One aspartate stands apart at this binding site, sitting in a loop while the rest of the site lies along helices. It belongs to the target, a HEAT repeat domain-containing protein from Rhodospirillales, for which a series of variants of a 70-residue minibinder was ranked. Nothing here was measured in a lab: the structures and the binding outcomes are all computational predictions.

Target sequence: MMARNNSLDSVEKARLLRGLAFRVHRKQPCPEALAEMLGEESRGGRHRIFSAALDLISEEGVLPALQAIDLIGDEAAAIMAAVLDANDHRLLSAALGRLADHIERTA

Starting binder sequence: MTPAERERLAALIGEADDLIGQIEAVISRKESPEEGRKVRDRIREAGKGLSPNAMALLVPILRDFLRRIQ

Co-folded model of the target and the binder:
Amino acid sequence: MMARNNSLDSVEKARLLRGLAFRVHRKQPCPEALAEMLGEESRGGRHRIFSAALDLISEEGVLPALQAIDLIGDEAAAIMAAVLDANDHRLLSAALGRLADHIERTA
Amino acid sequence: MTPAERERLAALIGEADDLIGQIEAVISRKESPEEGRKVRDRIREAGKGLSPNAMALLVPILRDFLRRIQ
């Protein structure tokens, strides 16, 4: 048992980022895609940390939610903010996929 | 920062600038000059002051984006 209930390991973070990238690639709006994905993960037994991120999506936006579960670190936050502002699903999907690769490389 | 790290950062900045220009050109033709400039400016702002490691993340993102919009 390598991870506590309140933290995600790098493999899980990468899987979540790639899952989000796939949903965005299919043109699901990112806030909706993230909310559905985290709702599914909450039913898998980690509802406490995903519940907080779910609340942040509606209250603060996608980027704060991603930061709350440590999918997006400080170095990537400015990049992701600009990518989200551009509102282009192709750019957003590309960014999420590359960030997943980065997380796995630095684990 | 070592001289090698400075050279690496400069090369990444140059590649990002080139990609941003190509992205602007594609969007300007396919959508509008205004949208091309908006996307250019937003990406330039995101790239300001990035460390070499952060720039190394940005460049492949831009390359993939350019491929998808062409």

That aspartate is D88. The target's site also offers hydrophobic residues, including I79, V83, L91 and L99, several small alanines, and the charges of E75, D85, R90 and R98. The starting binder met this surface mostly with helix 3, helped by R42 on helix 2 and by L50 and S51 in the connecting loop. Each mutant was made from the incumbent, the best design at that point, and compared with it.

The first change was L58S, on binder helix 3, where the leucine rested against the target's I79. The prediction was weaker binding than the incumbent's. Serine only grazed I79 and the pose shifted, with new contacts forming around helix 2 while the binder's F65 lost touch with target D88 and R90. A small polar side chain probably could not hold the helix in place against the isoleucine.

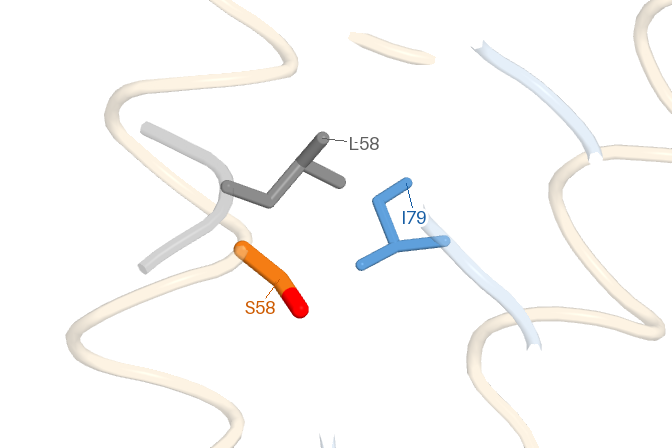
L58S beside target I79, with the old side chain in gray, the new one in orange and the target's residues in blue. Only one of the repeated predictions is pictured each time, with dashes for its possible hydrogen bonds; the text counts only contacts that most of the models share.

Farther along helix 3, F65Y added a hydroxyl to a ring that lay against the target's D88, R90 and L91. Modelled in complex, this mutant appeared to bind far more strongly, and it became the incumbent. Tyrosine kept the same packing and added a hydrogen bond to D88. The likely advantage was a polar tip that could pair with the aspartate while the ring still covered the leucine.

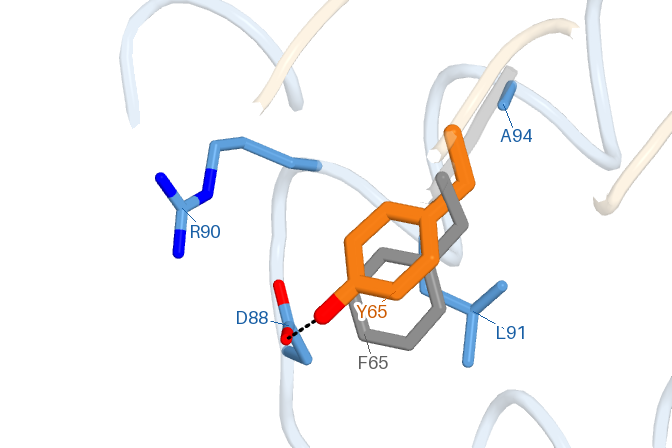
F65Y with target residues D88, R90, L91 and A94.

I61R put a long, charged side chain in the middle of helix 3, where isoleucine touched the target's A95 and R98. It left the design a far weaker predicted binder. No reliable pose emerged, so there were no new contacts to interpret. Plausibly, arginine was too long for the space and brought an unwelcome positive charge close to R98.

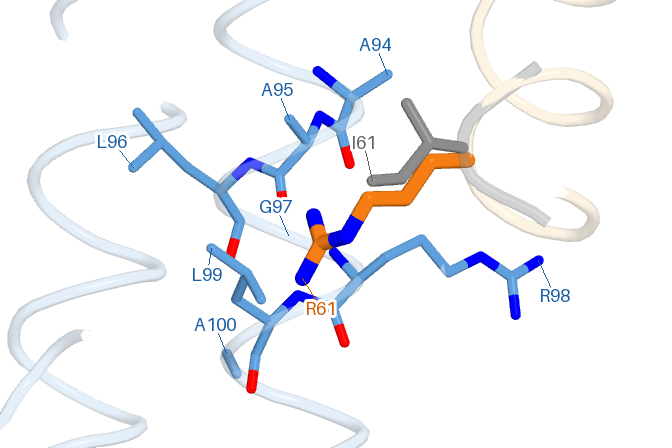
I61R laid onto the earlier design's pose, with target residues A94 through A100.

One turn earlier, L57P replaced a leucine that, in the incumbent, leaned on the target's A76 and I79. The computed consequence was much weaker binding. Proline met target L99 and H102 in a shifted pose, and the binder lost both the L50 contact with I79 and the Y65 hydrogen bond to D88. Proline lacks the backbone hydrogen bond donor that a helix uses, so distortion may have compounded the loss of leucine's reach.

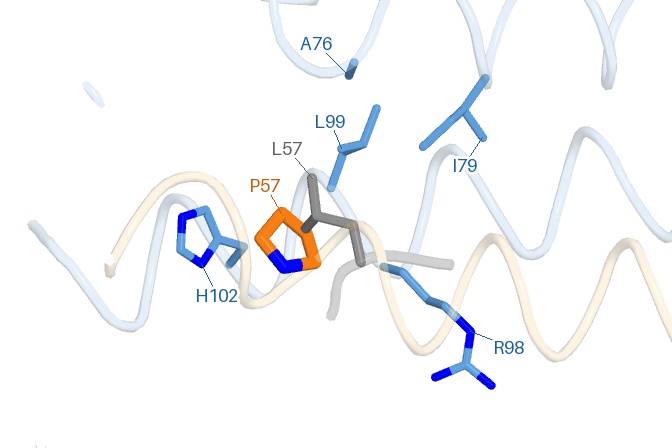
L57P among target residues A76, I79, R98, L99 and H102.

A54T enlarged an alanine near the start of helix 3 that only brushed the target's E75 and I79. Predicted affinity stayed about level, and the change was not kept. Threonine made fuller contact with both residues, but the extra packing apparently offered little net benefit.

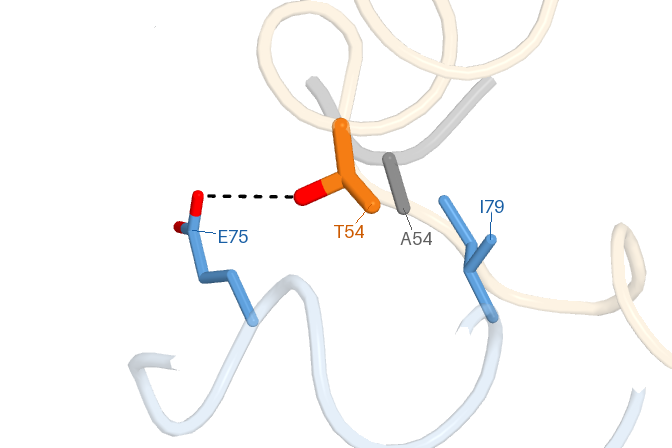
A54T next to target E75 and I79.

L57T exchanged the leucine lying against target A76 and I79 for a shorter, partly polar residue. The modelled verdict was much weaker binding. Threonine still reached I79 but not A76, and a new salt bridge from binder E31 to target R90 did not compensate. Taken with the proline mutant, this suggests that position 57 depends on a sizeable hydrophobic side chain that is comfortable in a helix.

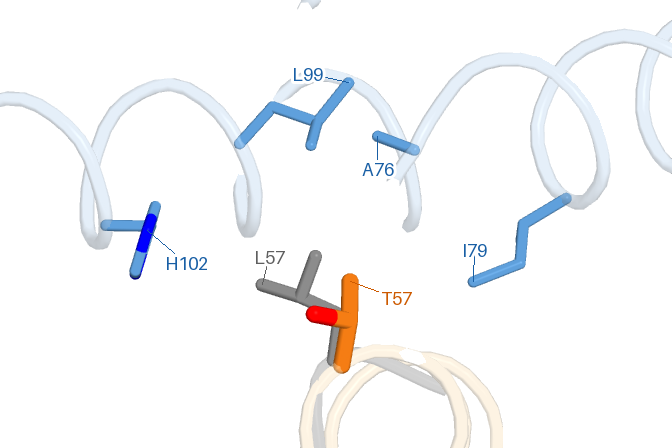
L57T with target residues A76, I79, L99 and H102.

I61T placed threonine where the binder's isoleucine met target A95 and R98. In the modelled complex, this mutant looked like a weaker binder. Threonine touched A94 and A95 but gave up R98, and the binder's R68 no longer packed against target S93. Threonine branches near the backbone just as isoleucine does, so the likely cost lay in its shorter reach and polar hydroxyl.

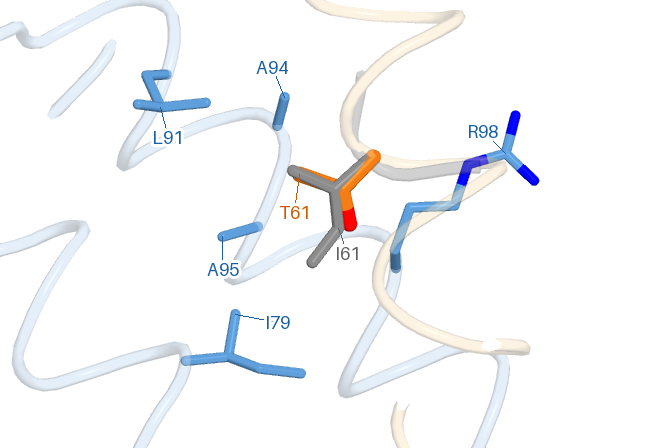
I61T amid target residues I79, L91, A94, A95 and R98.

I61A cut the same isoleucine, the partner of target A95 and R98, down to a methyl group. That left a much weaker binder in the prediction. The mutant had no dependable pose, so any explanation is an inference, but alanine probably left empty a space that threonine had at least partly filled.

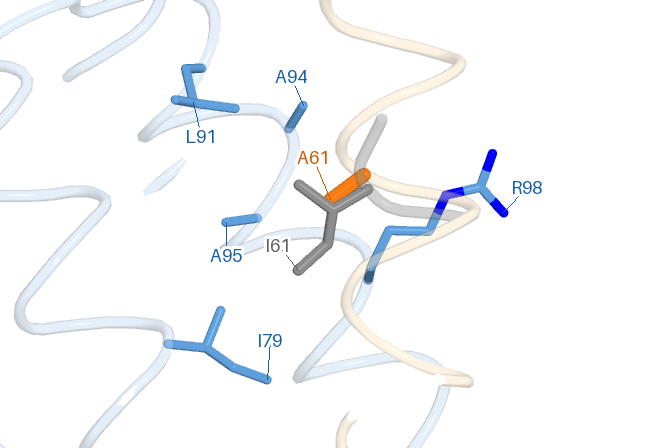
I61A with target residues I79, L91, A94, A95 and R98.

At the start of helix 3, N53K replaced an asparagine that made only glancing contact with the target's E75. The predicted result was essentially preserved binding, and the incumbent stayed. Despite their opposite charges, lysine formed no lasting contact with E75, nor with anything else on the target. An exposed, flexible side chain may have been just as content in water.

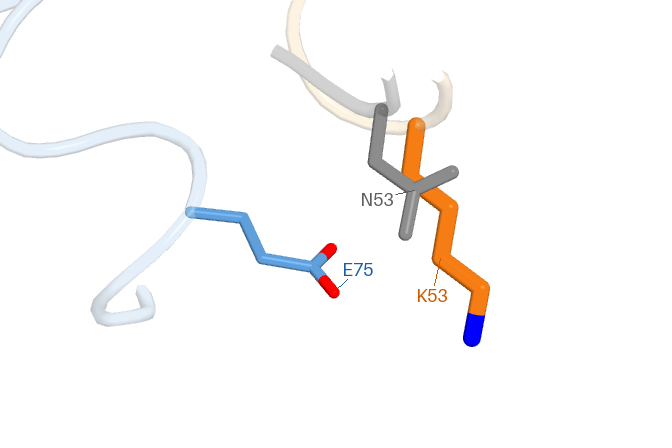
N53K near target E75.

At the other end of that helix, I69Y swapped an isoleucine touching the target's R90 for an aromatic ring. Predicted affinity fell. Tyrosine also lay against R90, while the binder's R67 now came close to the target's R98. Repulsion between those arginines may have contributed, since the contact at position 69 does not itself explain the loss.

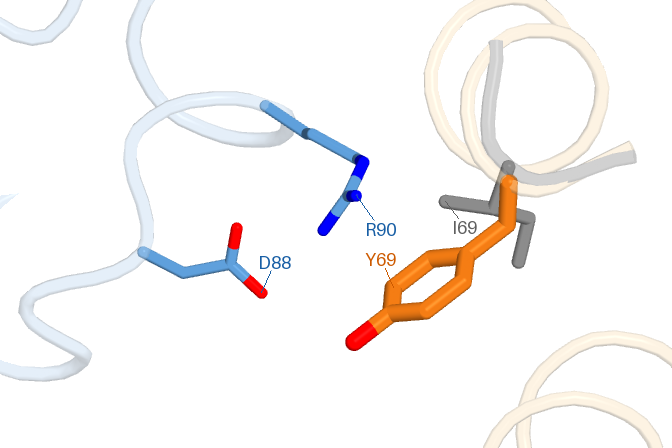
I69Y beside target D88 and R90.

Over on helix 2, I43F changed an isoleucine that had no consistent contact with the target. The prediction was far stronger binding, and this mutant, which also carried F65Y, became the incumbent. Phenylalanine reached the target's A82 and V83, probably covering hydrophobic surface that isoleucine was too short to use.

The rest of the interface adjusted too. Binder R42 moved its packing from target A86 to D85, while binder L50 and the S51 backbone engaged target E75. Binder Y65 lost its contact with D88, hydrogen bond included, so that bond was apparently dispensable in the new arrangement.

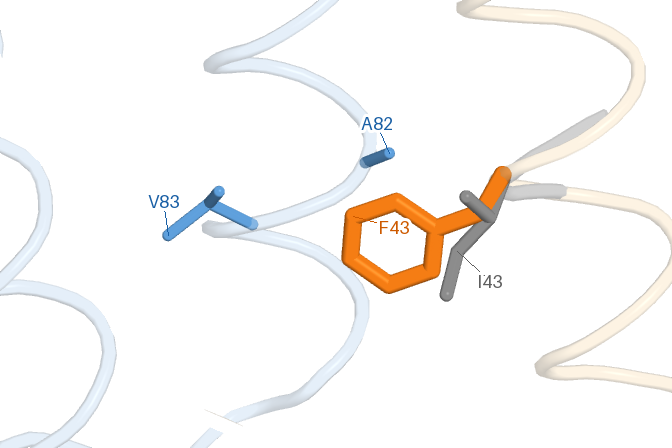
I43F with target A82 and V83, the old binder laid onto the new pose.

L58F brought an aromatic ring to the helix 3 position where leucine touched the target's I79. Modelled with the target, the mutant seemed no different as a binder and was not carried forward. Phenylalanine kept the I79 contact, though binder F43 lost target V83. Together with the serine result, this suggests that position 58 needs enough hydrophobic bulk to reach I79 and gains nothing from more.

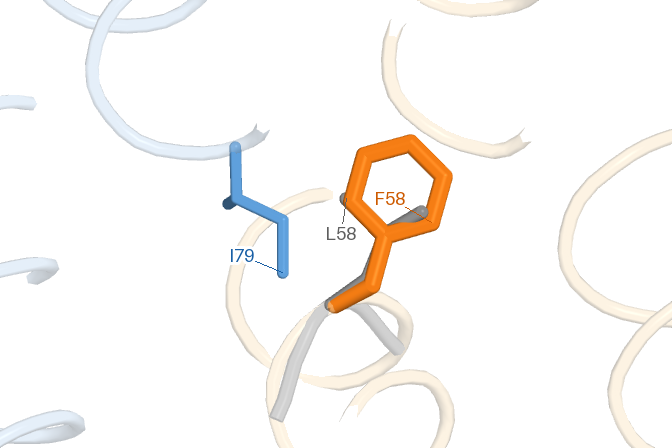
L58F alongside target I79.

N53E put a negative charge on a binder position whose asparagine now just skimmed the target's H102. It left the design an about equally good predicted binder, so the incumbent held. Glutamate settled against target H102 and T106. With neither charge making a clear difference, position 53 appeared to be peripheral.

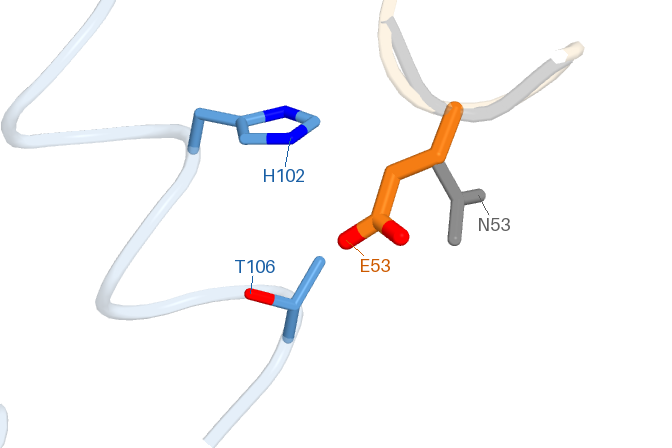
N53E with target H102 and T106.

Next door, A54K replaced an alanine that by now sat against the target's E75. The computed consequence was weakened binding. Lysine touched E75 without forming a salt bridge, and helix 2 lost the packing of R42 against target D85 and of F43 against V83. Since threonine had been tolerated here in an earlier incumbent, lysine's greater length may have nudged the binder out of its best fit.

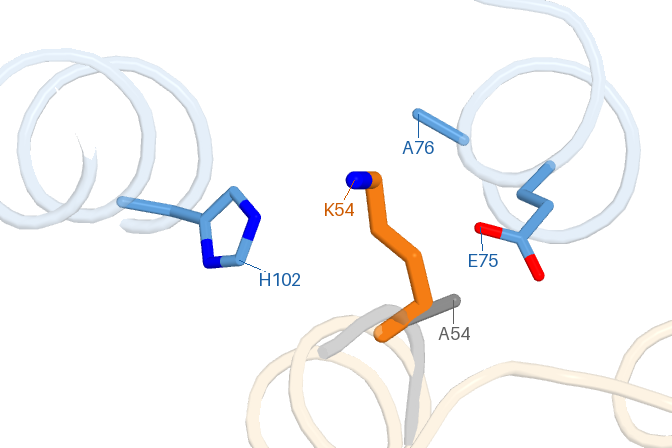
A54K among target residues E75, A76 and H102.

P60A removed a proline within helix 3 that contacted the target's R98. Predicted affinity was about the same, and the proline stayed. Alanine touched R98 as well, while binder N53 picked up target T106 and binder L57 let go of A76. Alanine usually suits a helix better, but this helix seems to have accommodated its proline already.

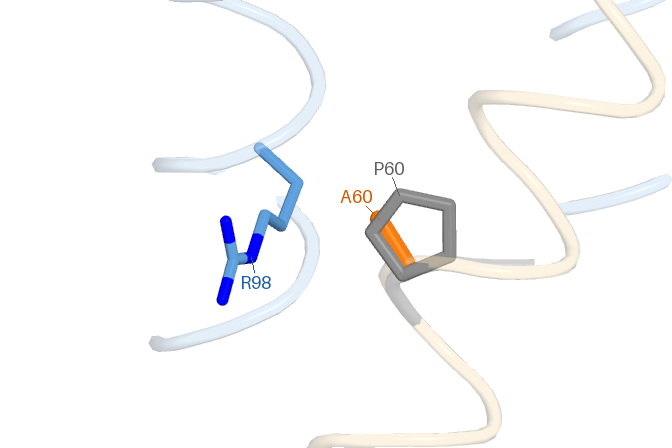
P60A next to target R98.

I61F offered a larger hydrophobic residue in place of the isoleucine resting on target A95 and R98. The modelled verdict was far weaker binding. The ring contacted target I79, V83 and L91 instead, and binder F43 lost its hold on V83. It seems to have abandoned the isoleucine's partners while competing for surface that helix 2 already covered.

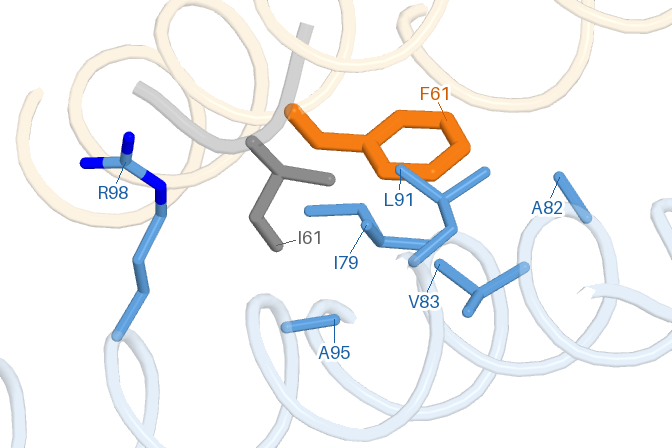
I61F with target residues I79, A82, V83, L91, A95 and R98.

G49H added a side chain in the loop between binder helices 2 and 3, where glycine scarcely met the target's E75. In the modelled complex, the mutant appeared to bind much as the incumbent did, and it was not kept. Histidine hardly touched E75 either, probably because this position lies too far out to contribute.

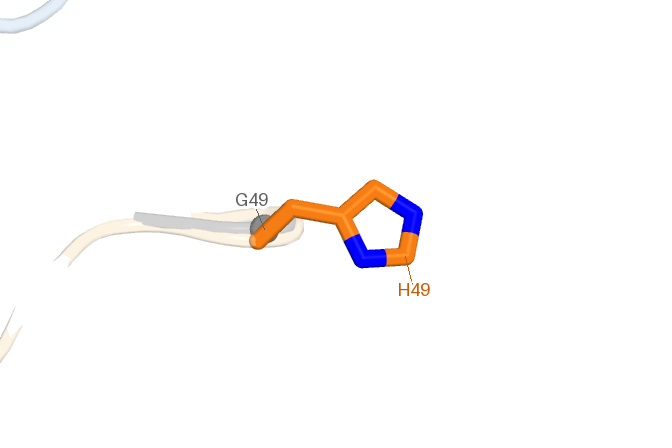
G49H in the binder's loop, with no target residue close enough to be drawn.

The best design overall carried I43F and F65Y. It ranked far above the start in predicted binding, and its interface was modelled with confidence.

Final binder sequence: MTPAERERLAALIGEADDLIGQIEAVISRKESPEEGRKVRDRFREAGKGLSPNAMALLVPILRDYLRRIQ

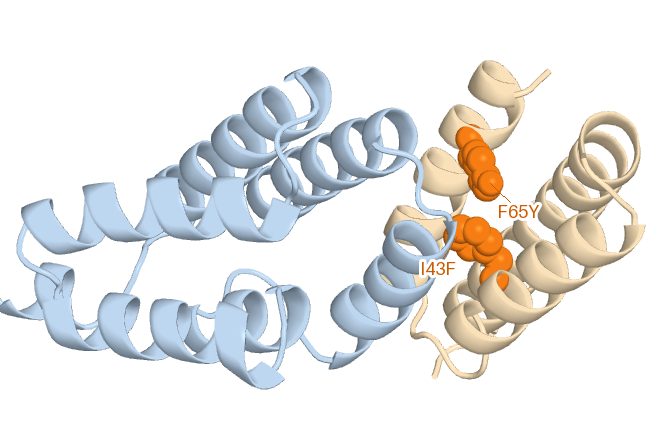
The whole final complex, with the target in pale blue, the binder in pale orange and the side chains that differ from the start as orange spheres.

Against this target, the predictions favor a closely fitted hydrophobic face on binder helix 3. Position 61 wants a medium-sized, branched hydrophobe against target A95 and R98, as isoleucine outranked smaller, polar, charged and aromatic replacements. Position 57 favors leucine, which in the final model spanned target A76, I79, R98, L99 and H102. Position 58 accepts leucine or phenylalanine against I79. Aromatic rings are favored at 43, where phenylalanine reaches target A82 and V83, and at 65, where tyrosine lies against L91, although its hydrogen bond to D88 was absent from the final model.

Polar contacts completed that model: salt bridges from binder R42, D64 and R68 to target D85, R98 and D88 respectively, and hydrogen bonding from binder S51 to target E75. No mutant tested those binder positions directly. Positions 49, 53 and 60 were indifferent to the changes tried, and 54 tolerated threonine. The predictions argue against shorter or polar side chains at 57, 58 and 61, proline at 57, phenylalanine at 61, lysine at 54 and tyrosine at 69.